This site asks a binder to satisfy two kinds of chemistry at once. The target is the ribosome hibernation promoting factor from Verrucomicrobiota, a protein that helps bacteria idle their ribosomes. On the face considered here, strands carry acidic side chains (E62, E74, D76) beside nonpolar ones (I60, I64, V66, V72). Basic residues (R19, K49) lie along one side, N70 sits in a loop, and a helix adds E100 and R103. A binder must pair charges without burying any unpaired, and still cover the greasy strip.

The structures and the binding outcomes below are all computed, not measured, and any of them could be mistaken.

Target sequence: MSENNTPAVSEYPITVTARHMELTDSIRDYAEKKVRRMPYGYPRITEVKVIVDTQPHGHIAEVIVVAADNVVIEADTETADLYEAIDLTMSKIERQMRKEKTRMLKQHGHG

The binder is an 81-residue helical minibinder.

Starting binder sequence: SDVEEVREAMRDSREDEYRARRRMRRLRRRMRRKARRGEIDEEEFEEFERYYVRYAMADSEEERRRILVLIYLLLVRMQRQ

Computed backbone of the complex, before any changes:
């Protein structure tokens, strides 16, 4: 699927990076899978960056979603478990994407 | 102030990029609120958003700090208007 040159709606790049820790294939694959599970739709996503980080107090997952019309949606979560941090951060992102869709549909009547 | 928050993010970016990014997220929320209220010019807000995207997606610490300077200068200009 991913190696086909025919563009699909929402075939956006996902970059996963790590700070103060090793980025394993397991972490990268998990993060990418969670991002790809986001529903396609408005706003149109053009790029996603995931940053995972280990701090003395826990693990941080930070997600930045860039969408059309300079829309940026971002969230972060710190927990004791990195995979939980990724999950919670993605939940925040999805909630914010729903809010952004509603806001834009209500804004000044271009609709 | 918004200018002071960027200056603090620039200081934080040397030692704690996570804290710097959290400050910039807070600033962006404030800027979006001001734009919705008509408190800043639409074209200037769009310019801020373009710089913010570049900052959020930058690949290196040096690039992020450079973009923070650009955001700082934009905010100073906006404040003087």
């Amino acid at each position: 699927m991913s190696e086909n040159n025919t563009p699909a709606v929402s075939e956006y790049p996902i970059t996963v990076t790590a700070r103060h820790m090793e980025l394993t294939d397991s972490i990268r694959d998990y993060a990418e899978k969670k991002v790809r599970r986001m529903p396609y739709g408005y706003p149109r996503i053009t790029e996603v960056k995931v940053i995972v980080d280990t701090q003395p107090h826990g693990h941080i997952a930070e997600v930045i979603v860039v969408a059309a019309d300079n829309v940026v949606i971002e969230a972060d979560t710190e927990t004791a478990d990195l995979y939980e941090a990724i999950d919670l951060t993605m939940s925040k992102i999805e909630r914010q994407m729903r809010k952004e869709k509603t806001r834009m549909l209500k804004q000044h009547g271009h609709g | 102030s918004d200018v002071e928050e960027v200056r603090e993010a620039m200081r934080d970016s040397r030692e704690d990029e996570y804290r710097a990014r959290r400050r910039m997220r807070r600033l962006r929320r404030r800027m979006r609120r001001k734009a919705r209220r008509g408190e800043i010019d639409e074209e200037e807000f769009e310019e801020f958003e373009r710089y913010y995207v570049r900052y959020a997606m930058a690949d290196s610490e040096e690039e992020r700090r450079r973009i923070l300077v650009l955001i700082y200068l934009l905010l100073v200009r906006m404040q003087r208007q």

In the starting model, binder helix 2 supplies many arginines to the target's acids, while V53 and M57 on helix 3 cover nonpolar residues. Each variant below is compared with the current lead, which at first is this starting design.

Variant 1: R22->Q

R22 sits on binder helix 2 and forms a salt bridge with target D76. The substitution swaps its positive charge for a neutral, polar amide. Predicted affinity stays about level, and the current lead is kept. Q22 only grazes D76. The lost charge pair seems to cost little, perhaps because R25, also on helix 2, already pairs with D76 in the lead.

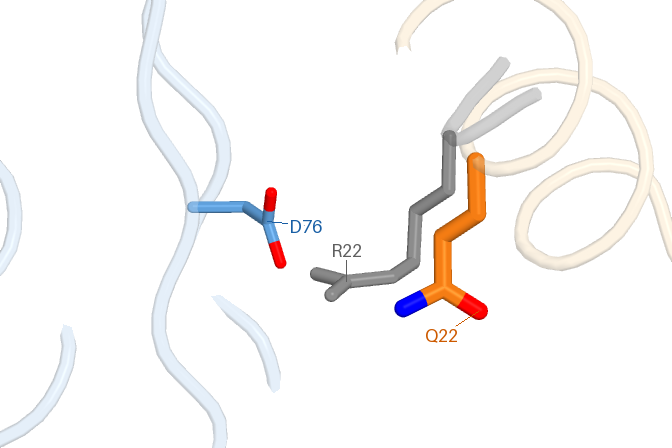
Binder R22->Q near target D76, with the old side chain in gray, the new one in orange and the target in blue. These views use one predicted model apiece and draw its polar contacts as dashes; only those that persist from model to model count as bonds in the text.

Variant 2: E17->Q

E17, near the start of helix 2, rests against target R19, an acid beside a base. Glutamine is similar in size but has no charge. Computed binding is essentially unchanged, so the lead stands. Q17 has no lasting contact with the target, while binder Y18 now touches E62 and binder R21 comes near R19, a pairing of like charges. Such small, mixed shifts are in keeping with a level result.

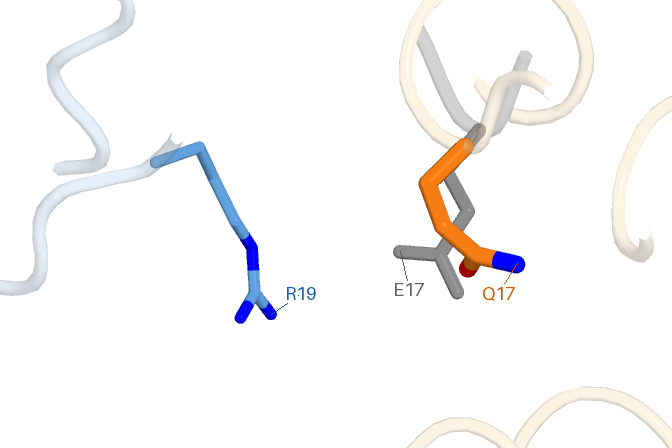
Binder E17->Q beside target R19.

Variant 3: E15->V and E46->S

E15 is on helix 1 and E46 on helix 3, and neither has a steady contact with the target. One substitution brings in a nonpolar side chain, the other a small polar one, and both remove a negative charge. Together they are predicted to strengthen binding, and both are carried forward into a new lead. V15 and S46 still make no steady contact. The one gain is Y18 resting against E62, which hardly explains the result, and neither substitution can be credited alone.

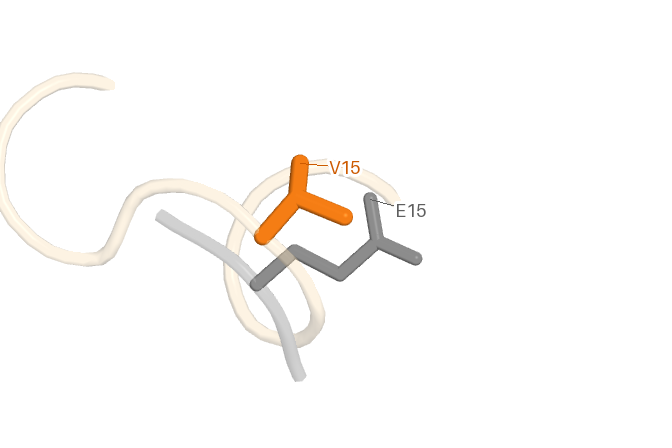
Binder E15->V, with no target residue close enough to draw.

Variant 4: R25->L and R29->K

R25, in the middle of helix 2, forms salt bridges with target E62, E74 and D76. R29, one turn along, has no steady contact. Leucine removes the charge at 25, while lysine keeps it at 29. Predicted affinity falls sharply, and the lead stays. The model no longer settles on a trustworthy placement, so there are no new contacts to read. Losing the positive charge that faces three acids is a likely cause, though the pair was tested only together.

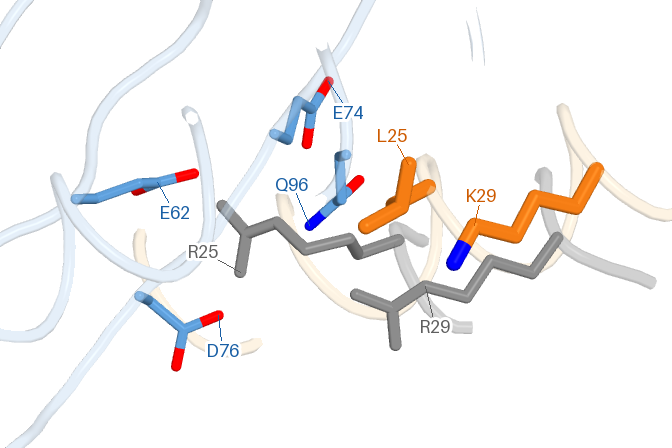
Binder R25->L and R29->K near target E62, E74, D76 and Q96.

Variant 5: R28->V

R28 on helix 2 lies against target V72, and its side chain hydrogen-bonds to that residue's backbone. Valine is nonpolar and much shorter. The substitution is expected to reduce affinity by a large margin, and the lead is kept. Again the modelled complex is too uncertain to give contacts. Valine may suit V72 in polarity, but it cannot make the side-chain hydrogen bond and has less reach.

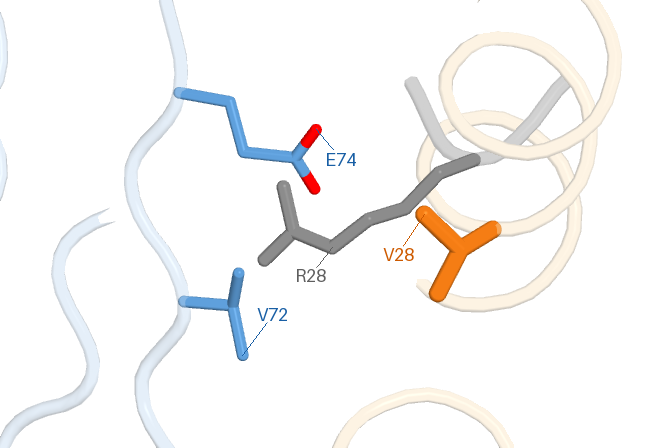
Binder R28->V near target V72 and E74.

Variant 6: R22->N

Back at position 22, the arginine now leans against D76. Asparagine is neutral, like glutamine, but shorter. This time predicted binding is weaker, and the lead does not change. N22 scarcely reaches D76. Y18 loses its contact with E62 and R25 its salt bridge with E74, although R21 gains one with E74 and the backbone of M57 bonds to K49. Since glutamine is tolerated here, the shorter side chain may matter more than the missing charge.

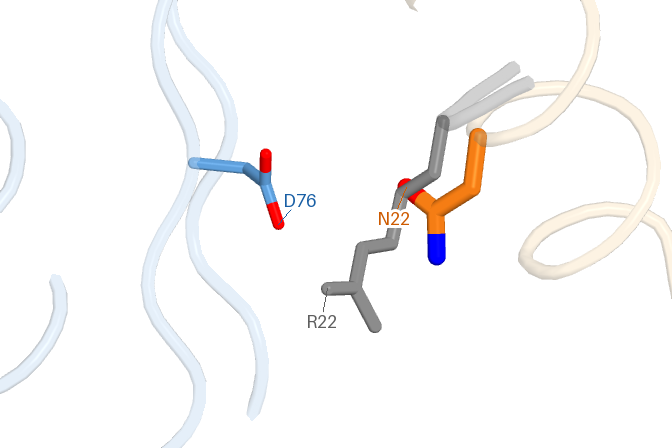
Binder R22->N near target D76.

Variant 7: A56->S

A56, late in helix 3, has only marginal contact with target K49 and I64. Serine is nearly as small but adds a hydroxyl. Computed binding goes down, and alanine stays in the lead. S56 does sit against I64, E17 touches R19 and V53 meets V66, but R25 loses its salt bridge with E74. One plausible reason is that a polar group gains little beside nonpolar I64.

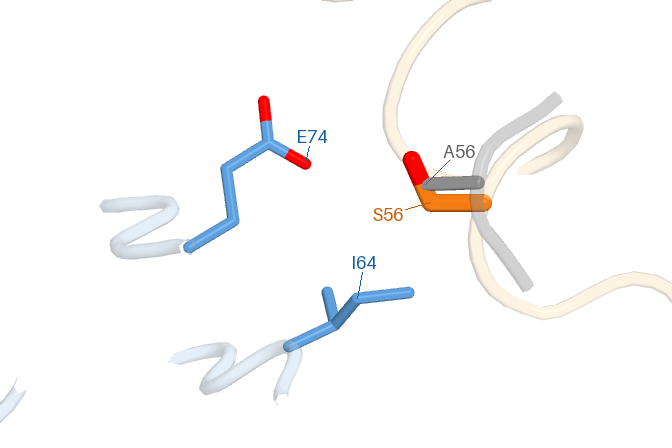
Binder A56->S near target I64 and E74.

Variant 8: Y18->R and R28->F

Y18 on helix 2 touches target I60, E62 and D76 and hydrogen-bonds to D76. R28 keeps its contact and hydrogen bond at V72. The pair moves a positive charge to 18 and puts an aromatic ring at 28. It is predicted to weaken binding greatly, so neither substitution is kept. Yet R18 forms a salt bridge with D76 and still meets I60, F28 covers V72, and R29, R32 and E49 all gain contacts. The contacts do not account for so large a drop, nor show which substitution is responsible.

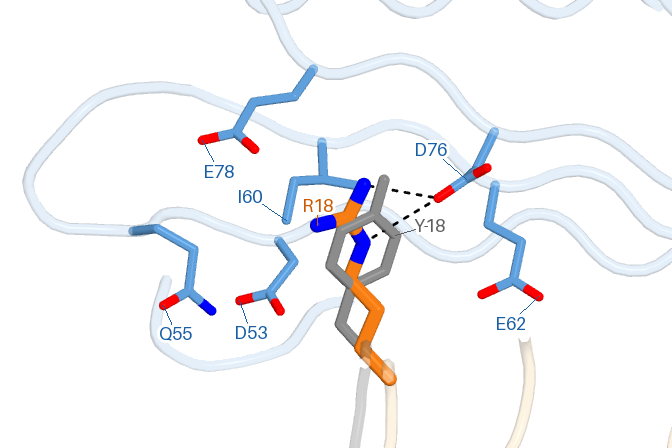
Binder Y18->R near target D53, Q55, I60, E62, D76 and E78.

Variant 9: R21->V and R25->N

R21 forms a salt bridge with target E62 but also lies near R19, a like charge. R25 pairs with E62, E74 and D76. Both helix 2 positions lose their charge here. Predicted affinity drops steeply, and the lead remains. No reliable placement emerges, so the contacts cannot be compared. Two positive charges disappear in front of an acidic patch, which probably hurts, but their shares cannot be separated.

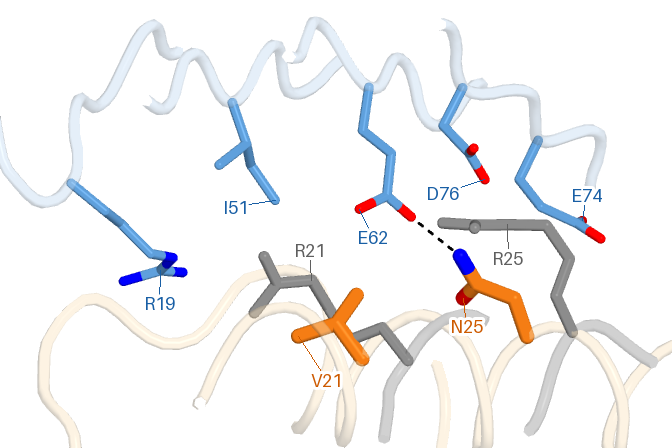
Binder R21->V and R25->N near target R19, I51, E62, E74 and D76.

Variant 10: M31->L and A56->L

M31 on helix 2 has no steady target contact, and A56 on helix 3 just grazes K49 and I64. Both become leucine. Predicted affinity rises, and both substitutions join the new lead. L31 still touches nothing on the target. L56 rests on I64, and its backbone hydrogen-bonds to K49. V53 gains V66, while Y18 loses E62 and M57 loses I64. A larger nonpolar side chain beside I64 is a sensible explanation, but M31->L came along and may contribute.

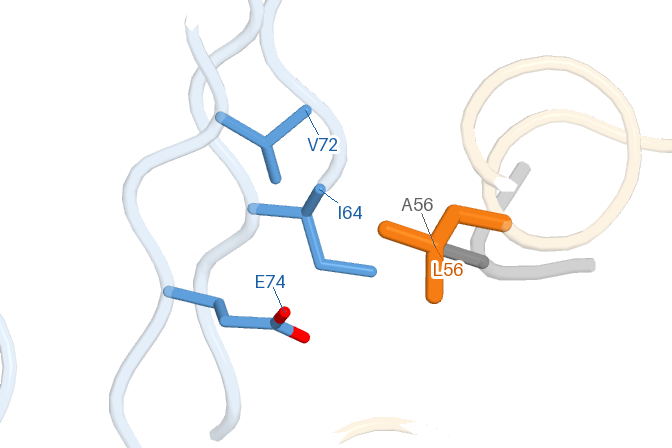
Binder A56->L near target I64, V72 and E74.

Variant 11: E17->K

E17 now has only slight contact with target R19. Lysine reverses its charge. The substitution is predicted to weaken binding severely, and glutamate stays. The model offers no dependable placement. Repulsion between K17 and R19 is the likely problem, which fits with neutral glutamine being tolerated at the same position.

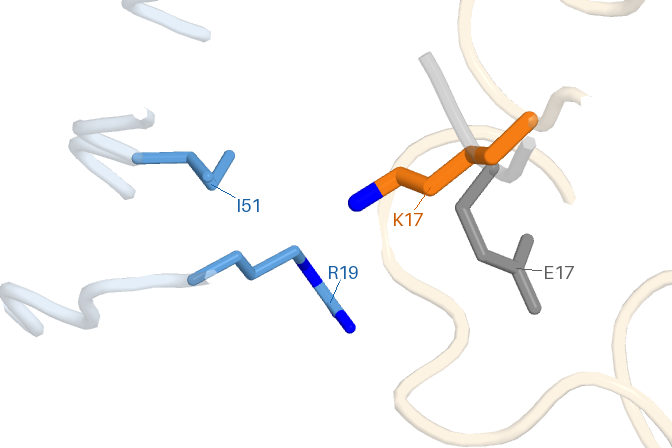
Binder E17->K near target R19 and I51.

Variant 12: R28->Y

R28 still hydrogen-bonds through its side chain to the backbone of V72. Tyrosine gives up the charge for an aromatic ring with a hydroxyl. Predicted binding is stronger, and Y28 is carried forward. The ring lies against V72. Elsewhere, R29 hydrogen-bonds to the backbone of E74, and R36 forms a salt bridge with E100 and touches R103. Tyrosine probably works by covering nonpolar V72 with more surface than valine could.

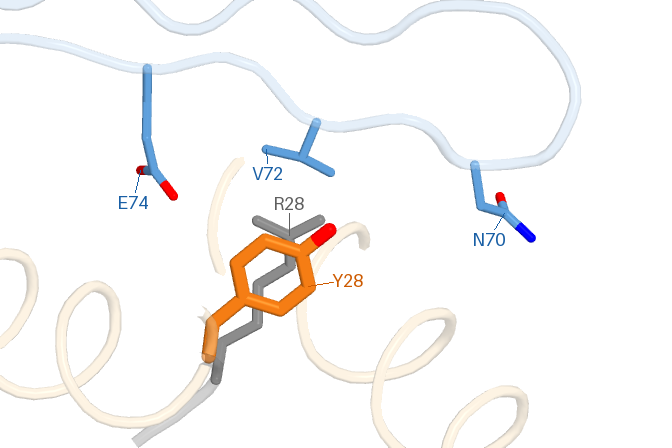
Binder R28->Y near target N70, V72 and E74.

Variant 13: A58->S

A58 is in the loop after helix 3, where its backbone hydrogen-bonds to target K49. Serine adds a small hydroxyl. Computed binding goes up, and S58 enters the lead. The backbone bond to K49 is unchanged, and the new side chain adds no contact of its own. The only gain is distant: Y28 now hydrogen-bonds to the backbone of V72. How serine brings about the improvement is unclear.

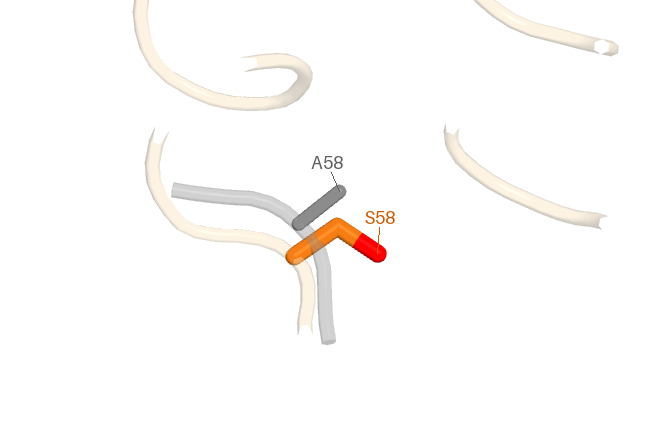
Binder A58->S, with no target residue close enough to draw.

Variant 14: Y18->F

Y18 touches I60 and D76 and hydrogen-bonds to D76. Phenylalanine keeps the ring and drops the hydroxyl. There is no real change in predicted affinity, and tyrosine remains. F18 rests against I60, E62 and D76, while R25 gains a salt bridge with E74 and contact with A75. The retained ring and these gains may offset the lost hydrogen bond.

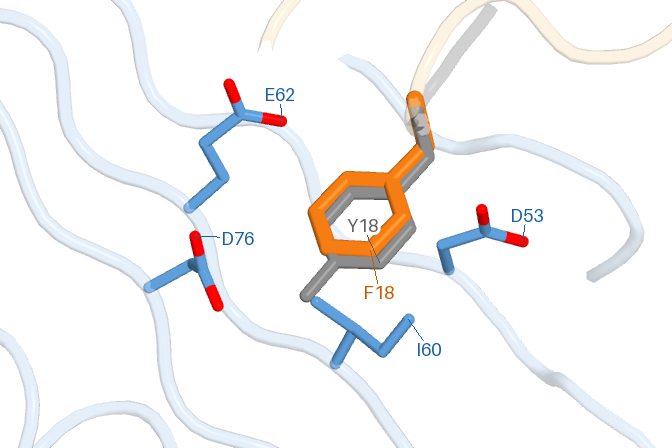
Binder Y18->F near target D53, I60, E62 and D76.

Variant 15: E49->D and L56->Y

E49 on helix 3 lies against target N70. L56 covers I64, with its backbone bonded to K49. Aspartate is a shorter acid, and tyrosine a bulkier, more polar neighbor for I64. Predicted binding is far weaker, and the lead is unchanged. D49 hardly meets N70 or V72, whereas Y56 keeps both of L56's contacts. Y28 loses its hydrogen bond to V72, R29 its bond to Q96 and M57 its contact with V66. The shorter acid may contribute, but the two effects cannot be told apart.

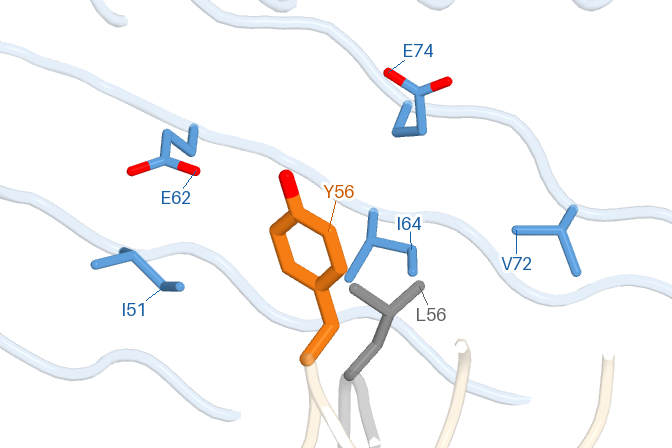
Binder L56->Y near target I51, E62, I64, V72 and E74.

Variant 16: R36->M

R36, near the end of helix 2, forms a salt bridge with target E100 while lying against R103, a like charge. Methionine is long but uncharged. Predicted affinity holds steady, and arginine stays. M36 still touches R103, and R32 takes up the salt bridge with E100, losing its hydrogen bond to V72. That substitute charge pair probably explains the balance.

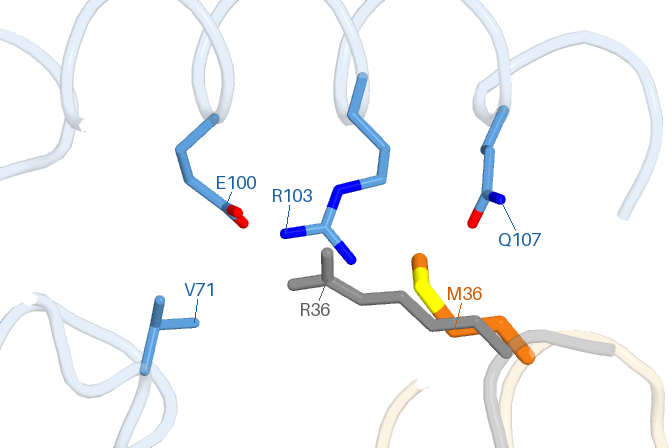
Binder R36->M near target V71, E100, R103 and Q107.

Variant 17: E49->V

E49 again rests against N70, with no positive partner. Valine removes the charge and is nonpolar. The substitution is expected to enhance affinity, and V49 is carried forward. It keeps the contact with N70. Y18 shifts from D76 to D53, R25 hydrogen-bonds to the backbone of E74, and R21 loses I51. Removing an unpaired charge at the interface is a plausible benefit.

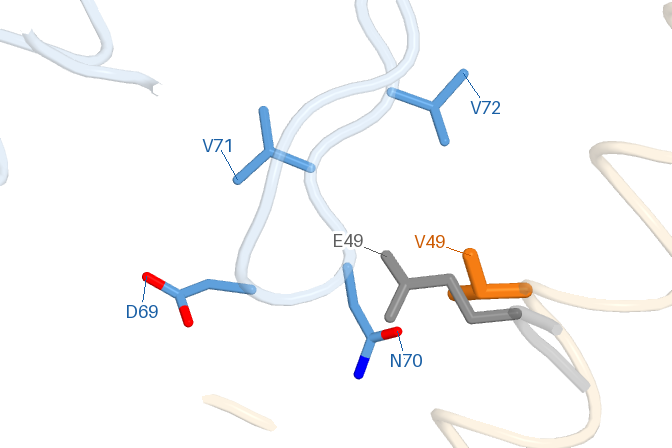
Binder E49->V near target D69, N70, V71 and V72.

The last lead is the best design overall, with predicted binding far stronger than the start. It carries E15->V, R28->Y, M31->L, E46->S, E49->V, A56->L and A58->S.

Final binder sequence: SDVEEVREAMRDSRVDEYRARRRMRRLYRRLRRKARRGEIDEEEFSEFVRYYVRYLMSDSEEERRRILVLIYLLLVRMQRQ

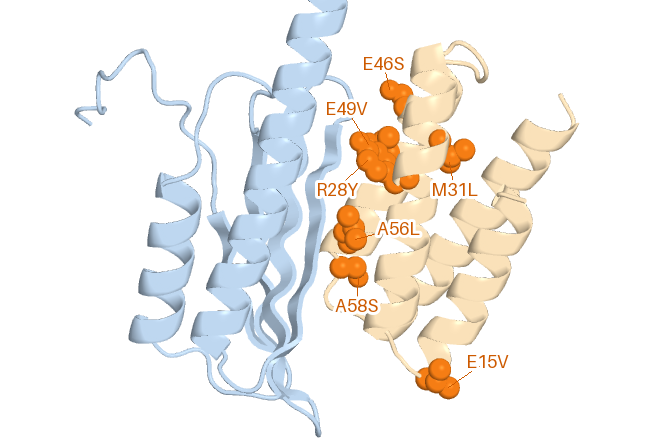
The whole final complex, with the target in pale blue, the binder in pale orange and the side chains that differ from the start as orange spheres.

What this target wants from a binder

The predictions favor a positively charged helix 2 facing the target's acids. R25 is its center, pairing with E74 and D76 in the final model. Both variants that removed its charge fared far worse, though each also changed a second arginine. R22 pairs with D76, but glutamine serves about as well and asparagine does not. Near E100, R32 and R36 appear able to cover for each other.

Next to these charges, the strip needs nonpolar and aromatic surface. Position 18 wants a ring, with or without the hydroxyl. Position 28 favors tyrosine against V72, and valine is a poor replacement. Position 56 favors leucine beside I64 over serine, with the caution that leucine arrived with a second substitution. V53 and M57 cover V66 and I64 and were never varied. At position 49, valine beside N70 is preferred to glutamate.

Avoid positive charge at position 17, close to the target's R19, where glutamate or glutamine is acceptable. Avoid uncharged replacements for R25. Finally, keep some humility: the gains from S58 and from the V15 and S46 pair are predicted, but their contacts do not explain them.